# A helical minibinder against the G domain of Era

A tyrosine projecting from a helix marked the binding site on the G domain of the GTPase Era from Fusobacterium nucleatum subsp. nucleatum. Hydrophobic neighbors surrounded it, with more polar loops alongside.

Target sequence: KAGFIAVVGRPNVGKSTLINKLVSEKVAIVSDKAGTTRDNIKGILNFKDNQYIFIDTPGIHKPQHLLGEYMTNIAVKILKDVDIILFLIDASKPIGTGDMFVMDRINENSKKPRILLVNKVDLISDEQKEEKIKEIEEKLGKFDKIIFASGMYSFGISQLLEALDPYLED

Starting binder, 70 residues: HELEYLAEIIKEAIAYIYELAGEVEELLEEYIKNGRDPEIRDELMDAIEEAAEVVNTLVIVLREVREELQ

Here is the predicted structure of the unmutated complex.
């Protein structure tokens, strides 16, 4: 099975660290997906007869200029083209307007499965995790699955792959 | 898309890359001067990531220009 996964999140939430931890091959394999999606392939993981193709999604800007609008249009095209949306947040920081803006664009442009990866939970207490879950529901809404990971990804990877597996295509 | 539209995107991208490069340079100098402060490191990483996104966008725009010329 194979699937294209859009990796979405504000800068510095751990997107690159996740991909570097996961990727078994550094060279992107070009598929027959749209050129916009193909141009943004960040990495490929082959694991247990499955292929996970991670697509970097440009930061969704508030369009005030032609460049910002163009970049947002790239992100929207990717969101419509992928099989799964993987949204990343940093557990140690409040959910901000930037996170909500990204979520609004996802809601407007895709009905694909959406998985939330709550990263860096090793930096917060169990009480803070419970508060974070309430904050997520309040500010971001519902996800098909919520996965918790440490900042160095010492845990969370297996659960992430299990969450992705039902949405991969033959 | 029309070449005039793409040309304007290129102009905006070049100006923004120039601005981001200046920000990266300043943050890198501050990072070195301030004992590799983790907060400055985070700002530096954010600026680098944004610059990389704009550069990748410029590559995409240039490809689109090439296609329009064919």
């Amino acid at each position: 099975k194979a699937g294209f996964i859009a990796v979405v999140g504000r800068p510095n939430v751990g997107k690159s660290t996740l991909i570097n931890k996961l990727v078994s091959e550094k060279v992107a394999i070009v598929s027959d997906k749209a050129g916009t999606t193909r141009d943004n392939i960040k990495g490929i993981l082959n694991f247990k007869d499955n292929q996970y193709i991670f697509i970097d999604t440009p930061g969704i800007h508030k369009p005030q200029h032609l460049l910002g609008e163009y970049m947002t249009n790239i992100a929207v095209k990717i969101l419509k083209d992928v099989d799964i949306i993987l949204f990343l947040i940093d557990a140690s920081k409040p959910i901000g307007t930037g996170d909500m803006f990204v979520m609004d664009r996802i809601n407007e442009n895709s009905k694909k499965p959406r998985i939330l990866l709550v990263n860096k939970v090793d930096l917060i207490s169990d009480e803070q995790k419970e508060e974070k879950i309430k904050e997520i529901e309040e500010k971001l809404g519902k996800f098909d699955k919520i996965i918790f990971a440490s900042g160095m990804y010492s845990f969370g990877i297996s659960q992430l792959l299990e969450a992705l597996d039902p949405y991969l295509e033959d | 898309h029309e070449l005039e539209y793409l040309a304007e995107i290129i102009k905006e991208a070049i100006a923004y890359i120039y601005e981001l490069a200046g920000e990266v340079e300043e943050l890198l100098e501050e990072y070195i001067k301030n004992g590799r402060d983790p907060e400055i490191r985070d700002e530096l990483m954010d600026a680098i990531e944004e610059a990389a996104e704009v550069v990748n966008t410029l590559v995409i725009v240039l490809r689109e220009v090439r296609e329009e010329l064919q």

All structures and binding effects here, however believable, were computed rather than measured.

That tyrosine, target Y70, touched both contacting helices of the binder. Helix 1 also lay against target L66 and L67, while helix 2 ran from the target's P11 and N12 past G59 to M71 and I74. Each variant was compared with the reference, the best design up to that point.

## Helix 2 along the loops and the tyrosine

D46T was computed to be favorable and became the reference. Both side chains only grazed target P11 and N12, but elsewhere binder D42 gained a backbone hydrogen bond to target N12, and binder E53 a salt bridge with target K15. Removing a charge may have let this acidic helix settle against the loop.

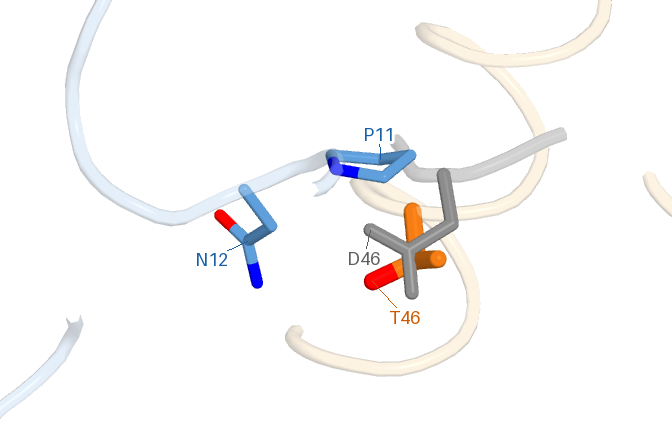
D46T is shown with the old side chain in gray, the new one in orange, and target P11 and N12 in blue. Only one of the repeated predictions is pictured each time, with dashes for its possible hydrogen bonds; some don't hold up in repeat predictions, and the text doesn't count them.

T57I left predicted binding essentially unchanged and was not kept. Isoleucine preserved threonine's packing against target Y70 and M71 and added P58. Binder E49 gained hydrogen bonds to target S16, while binder D42 lost its links to target N12 and K93, so the changes may have offset one another.

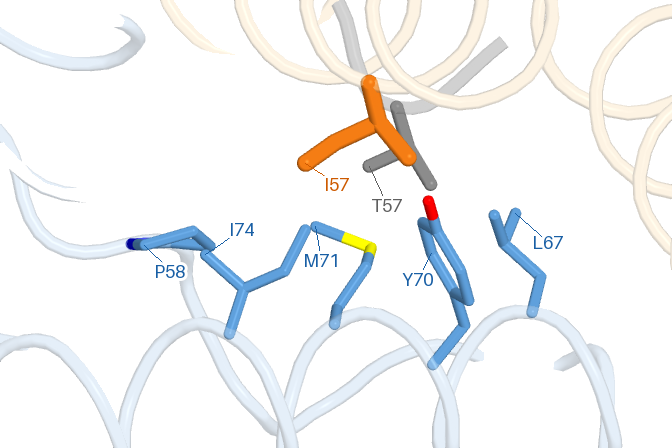
T57I is shown among target P58, L67, Y70, M71 and I74.

## The hydrophobic patch and its rim

Y5L+I9Y+M45G+V61M brought a large predicted loss. In the reference, binder Y5, I9 and V61 together covered target L66, L67 and Y70, while binder M45 brushed target N12. The variant could not be placed reliably. Crowding of the patch or loosening of helix 2 by glycine was plausible, but neither was isolated.

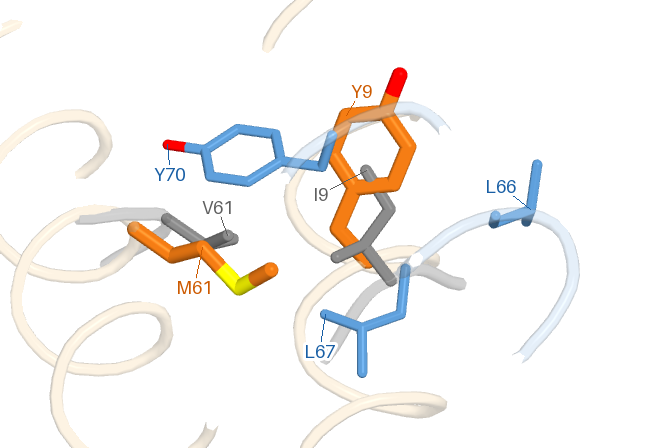
I9Y+V61M is shown beside target L66, L67 and Y70.

With D42K+N56Q+T57F+E64M, predicted affinity was much lower. The replacements reversed the charge facing target K93, enlarged the side chain against target Y70 and M71, and removed a hydrogen-bond partner of Y70. Binder N56 had held no stable contact. No dependable arrangement emerged to show which change mattered.

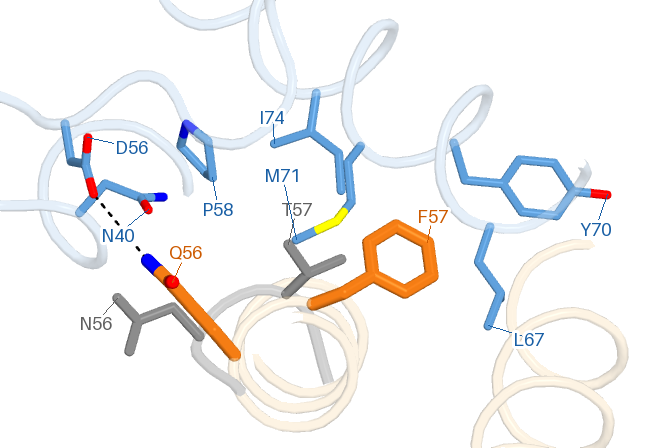
N56Q+T57F is shown near target N40, D56, Y70 and M71.

I60Y weakened the modelled interaction. Isoleucine had rested on target Y70 and I74; tyrosine kept I74 but traded Y70 for target D39 and N40, hydrogen bonding to the latter. Binder D42 also lost its salt bridge. Despite added contacts elsewhere, a compact aliphatic group seemed to suit this edge of the patch better.

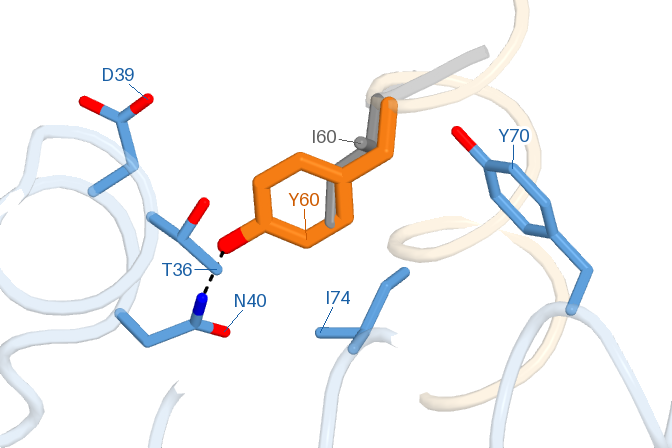
I60Y is shown with target T36, D39, N40, Y70 and I74.

Predicted binding was slightly reduced by Y5F+I60M. On helix 1, phenylalanine met target L66 just as tyrosine had. Methionine retained target I74 but exchanged Y70 for the polar N40, making position 60 the likelier cause, though the pairing left this unproven.

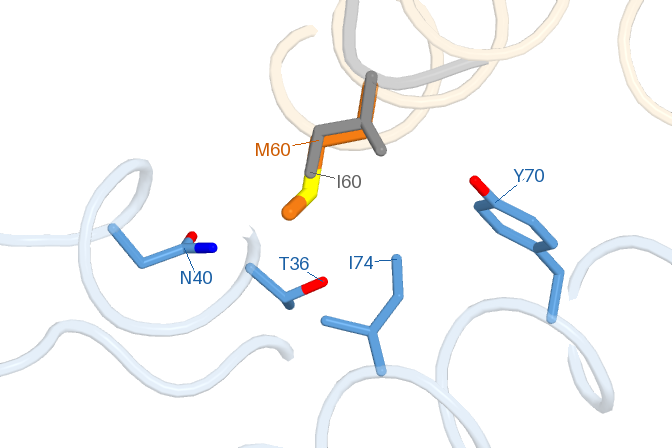
I60M is shown with target T36, N40, Y70 and I74.

## The middle of helix 2

V54F was computed to be unfavorable. Valine had scarcely reached target L67, whereas phenylalanine packed against target P63, L67 and M71. Meanwhile, binder R63 lost its salt bridge with target D39, and binder E67 came close to that like charge. Accommodating the ring may have shifted the helix at the expense of its polar contacts.

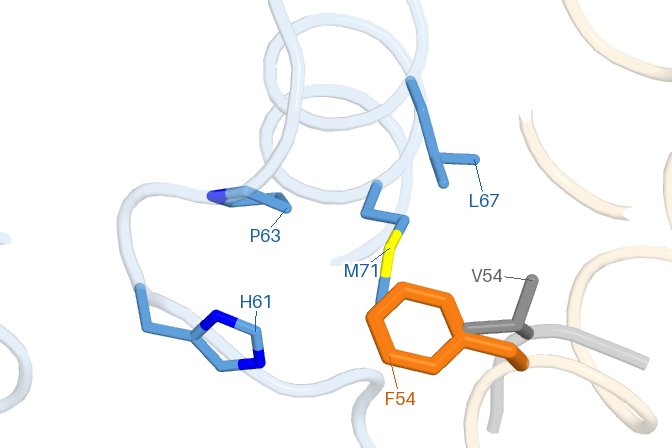
V54F is shown facing target H61, P63, L67 and M71.

N56T gave a slight predicted loss. Asparagine had no persistent partner in the reference, and threonine only skimmed target N40. Binder E53 gained a salt bridge with target K62, so the contacts did not explain the result.

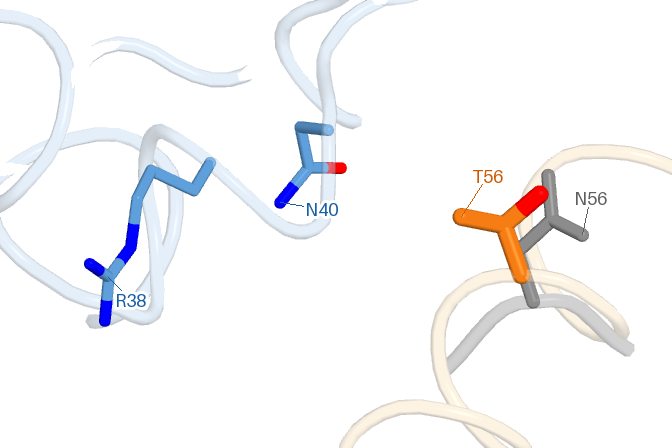
N56T is shown beside target R38 and N40.

Predicted affinity stayed about level with E53M+V55I, so the reference still carried only D46T. Glutamate's salt bridge with target K15 and hydrogen bond to the G59 backbone gave way to methionine packing against target P58, G59 and M71. Binder position 55 stayed out of contact, and binder D42 lost its polar links. Hydrophobic burial may have made up the difference.

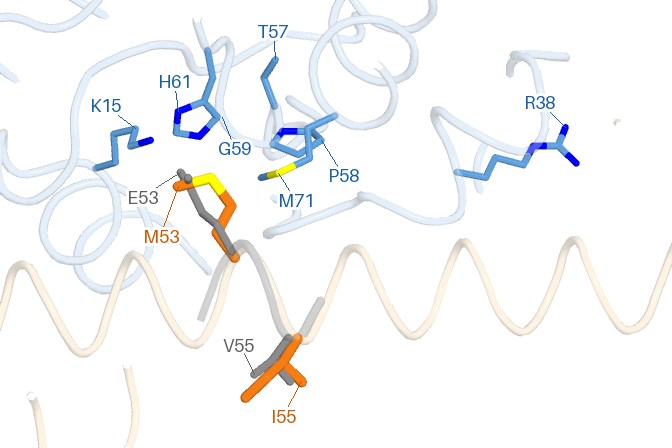
E53M+V55I is shown near target K15, P58, G59 and M71.

## Both helices around target Y70

The modelled interaction got stronger with I9V+E50T+A52E+V61A, and all four replacements entered the reference. Binder V9 released target L67 but kept L66 and Y70. Binder A61 still touched that tyrosine, and binder L6 now joined it. Binder T50 brushed target P11, while position 52 remained without a partner. Smaller side chains may have let the target ring nestle between the helices, though no single replacement could be credited.

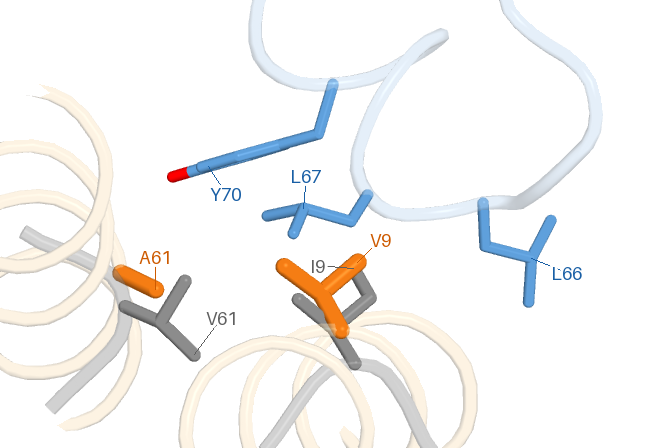
I9V+V61A is shown around target L66, L67 and Y70.

I60Y+A61M slightly lowered predicted affinity. The new tyrosine kept target Y70 and I74, reached D39 and hydrogen bonded to T36, while methionine maintained alanine's contact with target Y70. However, binder Y5 and E8 left target L66, and binder E53 lost its bridge to target K15. Extra bulk on helix 2 may have eased helix 1 away.

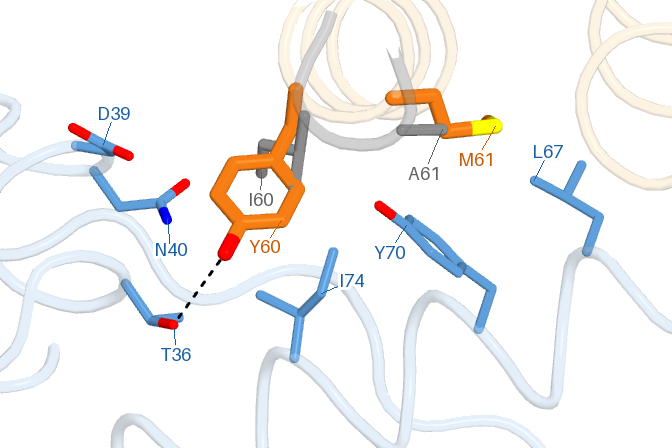
I60Y+A61M is shown with target T36, D39, Y70 and I74.

T57W+A61F was computed to be strongly unfavorable. Threonine had fitted against target Y70 and M71, and alanine against Y70. With large rings at both positions, no trustworthy complex was obtained, suggesting that this face had too little room for the pair.

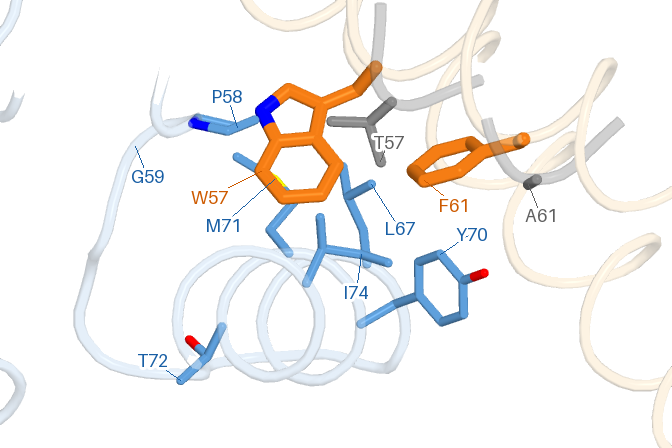
T57W+A61F is shown among target L67, Y70, M71 and I74.

N56P+E64D reduced predicted binding. In this reference, binder N56 hydrogen bonded to target N40, which proline hardly touched. The shorter aspartate kept glutamate's hydrogen bond to target Y70 but lost its packing, and binder D42 lost its bonds to target N12 and K93. Proline, lacking a backbone NH, may also have distorted helix 2.

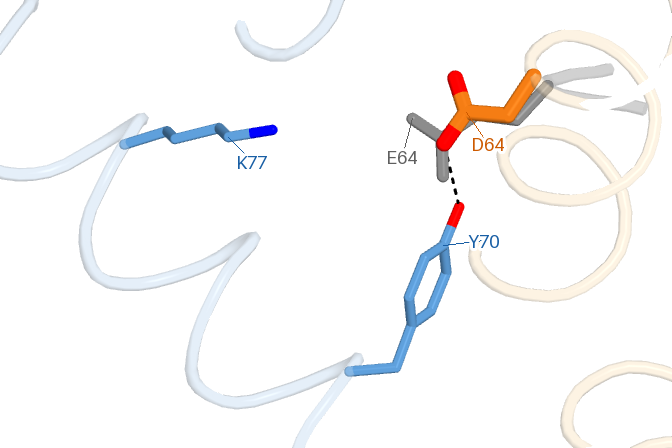
E64D is shown beside target Y70 and K77.

## Helix 1 and the polar margins

Predicted affinity was higher with Y5F+E26R, which became the reference. Phenylalanine packed against target L66 and Y70 as tyrosine had, and neither side chain at binder position 26 steadily met the target. The contacts offered no explanation; a less polar ring or a less negative binder could have contributed.

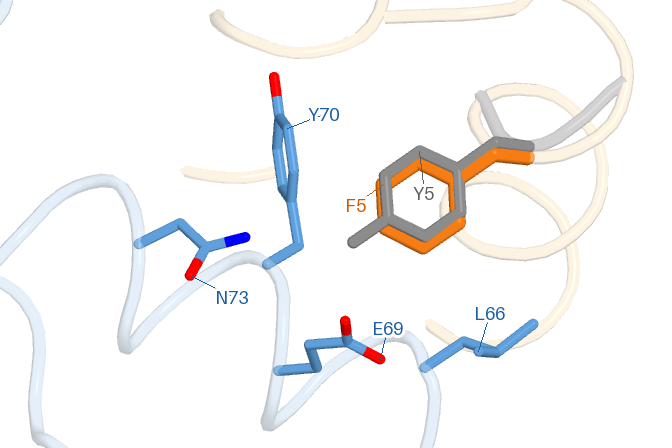
Y5F is shown with target L66, E69, Y70 and N73.

H1N+R36G+E52R+I60M produced a predicted loss. Asparagine gave up histidine's contact with target Y70, while binder loop position 36 remained out of contact. The previously unengaged position 52 formed a salt bridge with target D56 but approached the positive target K42. Methionine reached beyond target I74 to T36 and N40, and binder E12 lost packing against target L67. These effects could not be separated.

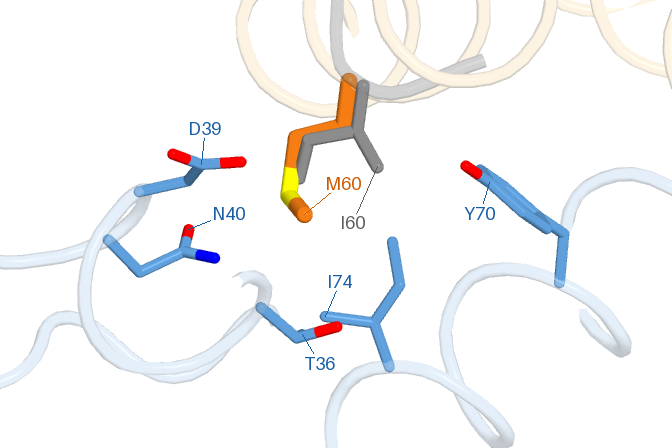
I60M is shown among target T36, D39, N40, Y70 and I74.

H1L+E12L+D42F+N56K made the modelled interaction much weaker. Binder L1 still met target Y70, and binder K56 gained a salt bridge with target D56. Binder L12 kept its packing but lost glutamate's hydrogen bonds to the backbone of target L66 and L67. Binder F42 retained the backbone bond to target N12 but replaced side-chain bonds to N12 and K93 with packing, and binder T46 lost its bond to N12. Nonpolar contact was probably a poor substitute for these polar partners.

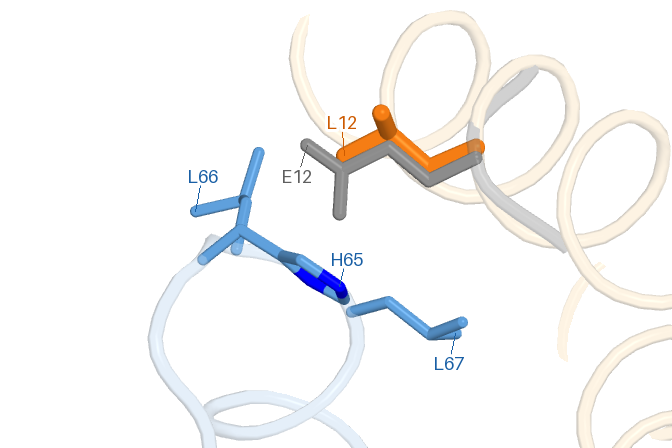
E12L is shown next to target H65, L66 and L67.

## The assembled interface

The best design carried Y5F+I9V+E26R+D46T+E50T+A52E+V61A. Its predicted binding was greatly improved over the start, with moderate confidence in the modelled interface.

Final sequence: HELEFLAEVIKEAIAYIYELAGEVERLLEEYIKNGRDPEIRDELMTAIETAEEVVNTLVIALREVREELQ

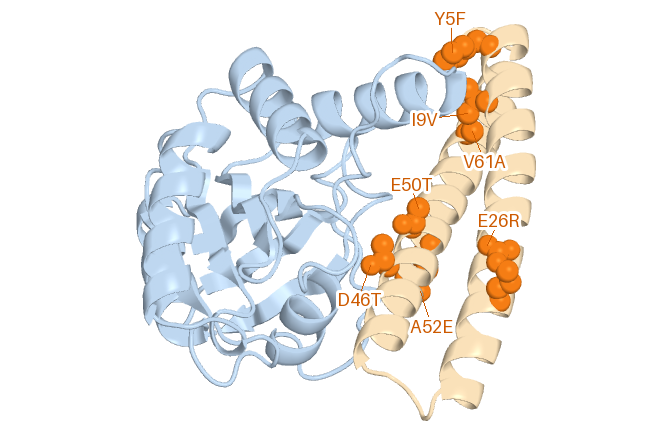
The whole final complex is shown with the target in pale blue, the binder in pale orange, and side chains differing from the start as orange spheres.

The predictions favored a close, uncrowded fit around target L66, L67, Y70, M71 and I74. On the binder, this meant an aromatic F5, small V9 and A61, threonine or isoleucine at 57, and isoleucine at 60, with H1, L6 and Y16 adding packing. Polar contacts framed this patch: binder E12 and E53 bonded to target backbone, binder D42 and T46 to target N12, and binder E64 to target Y70. Methionine at 53 was tolerated alongside V55I, and among the retained replacements only D46T was tested alone.

The predictions disfavored phenylalanine at binder position 54, tyrosine at 60 and, mildly, threonine at 56. Combined variants also argued, less directly, against large rings at 57 and 61, methionine at 60, proline within helix 2, and hydrophobic replacements for E12 and D42. Added contacts were no guarantee of a predicted gain, because the rest of the interface often shifted with them.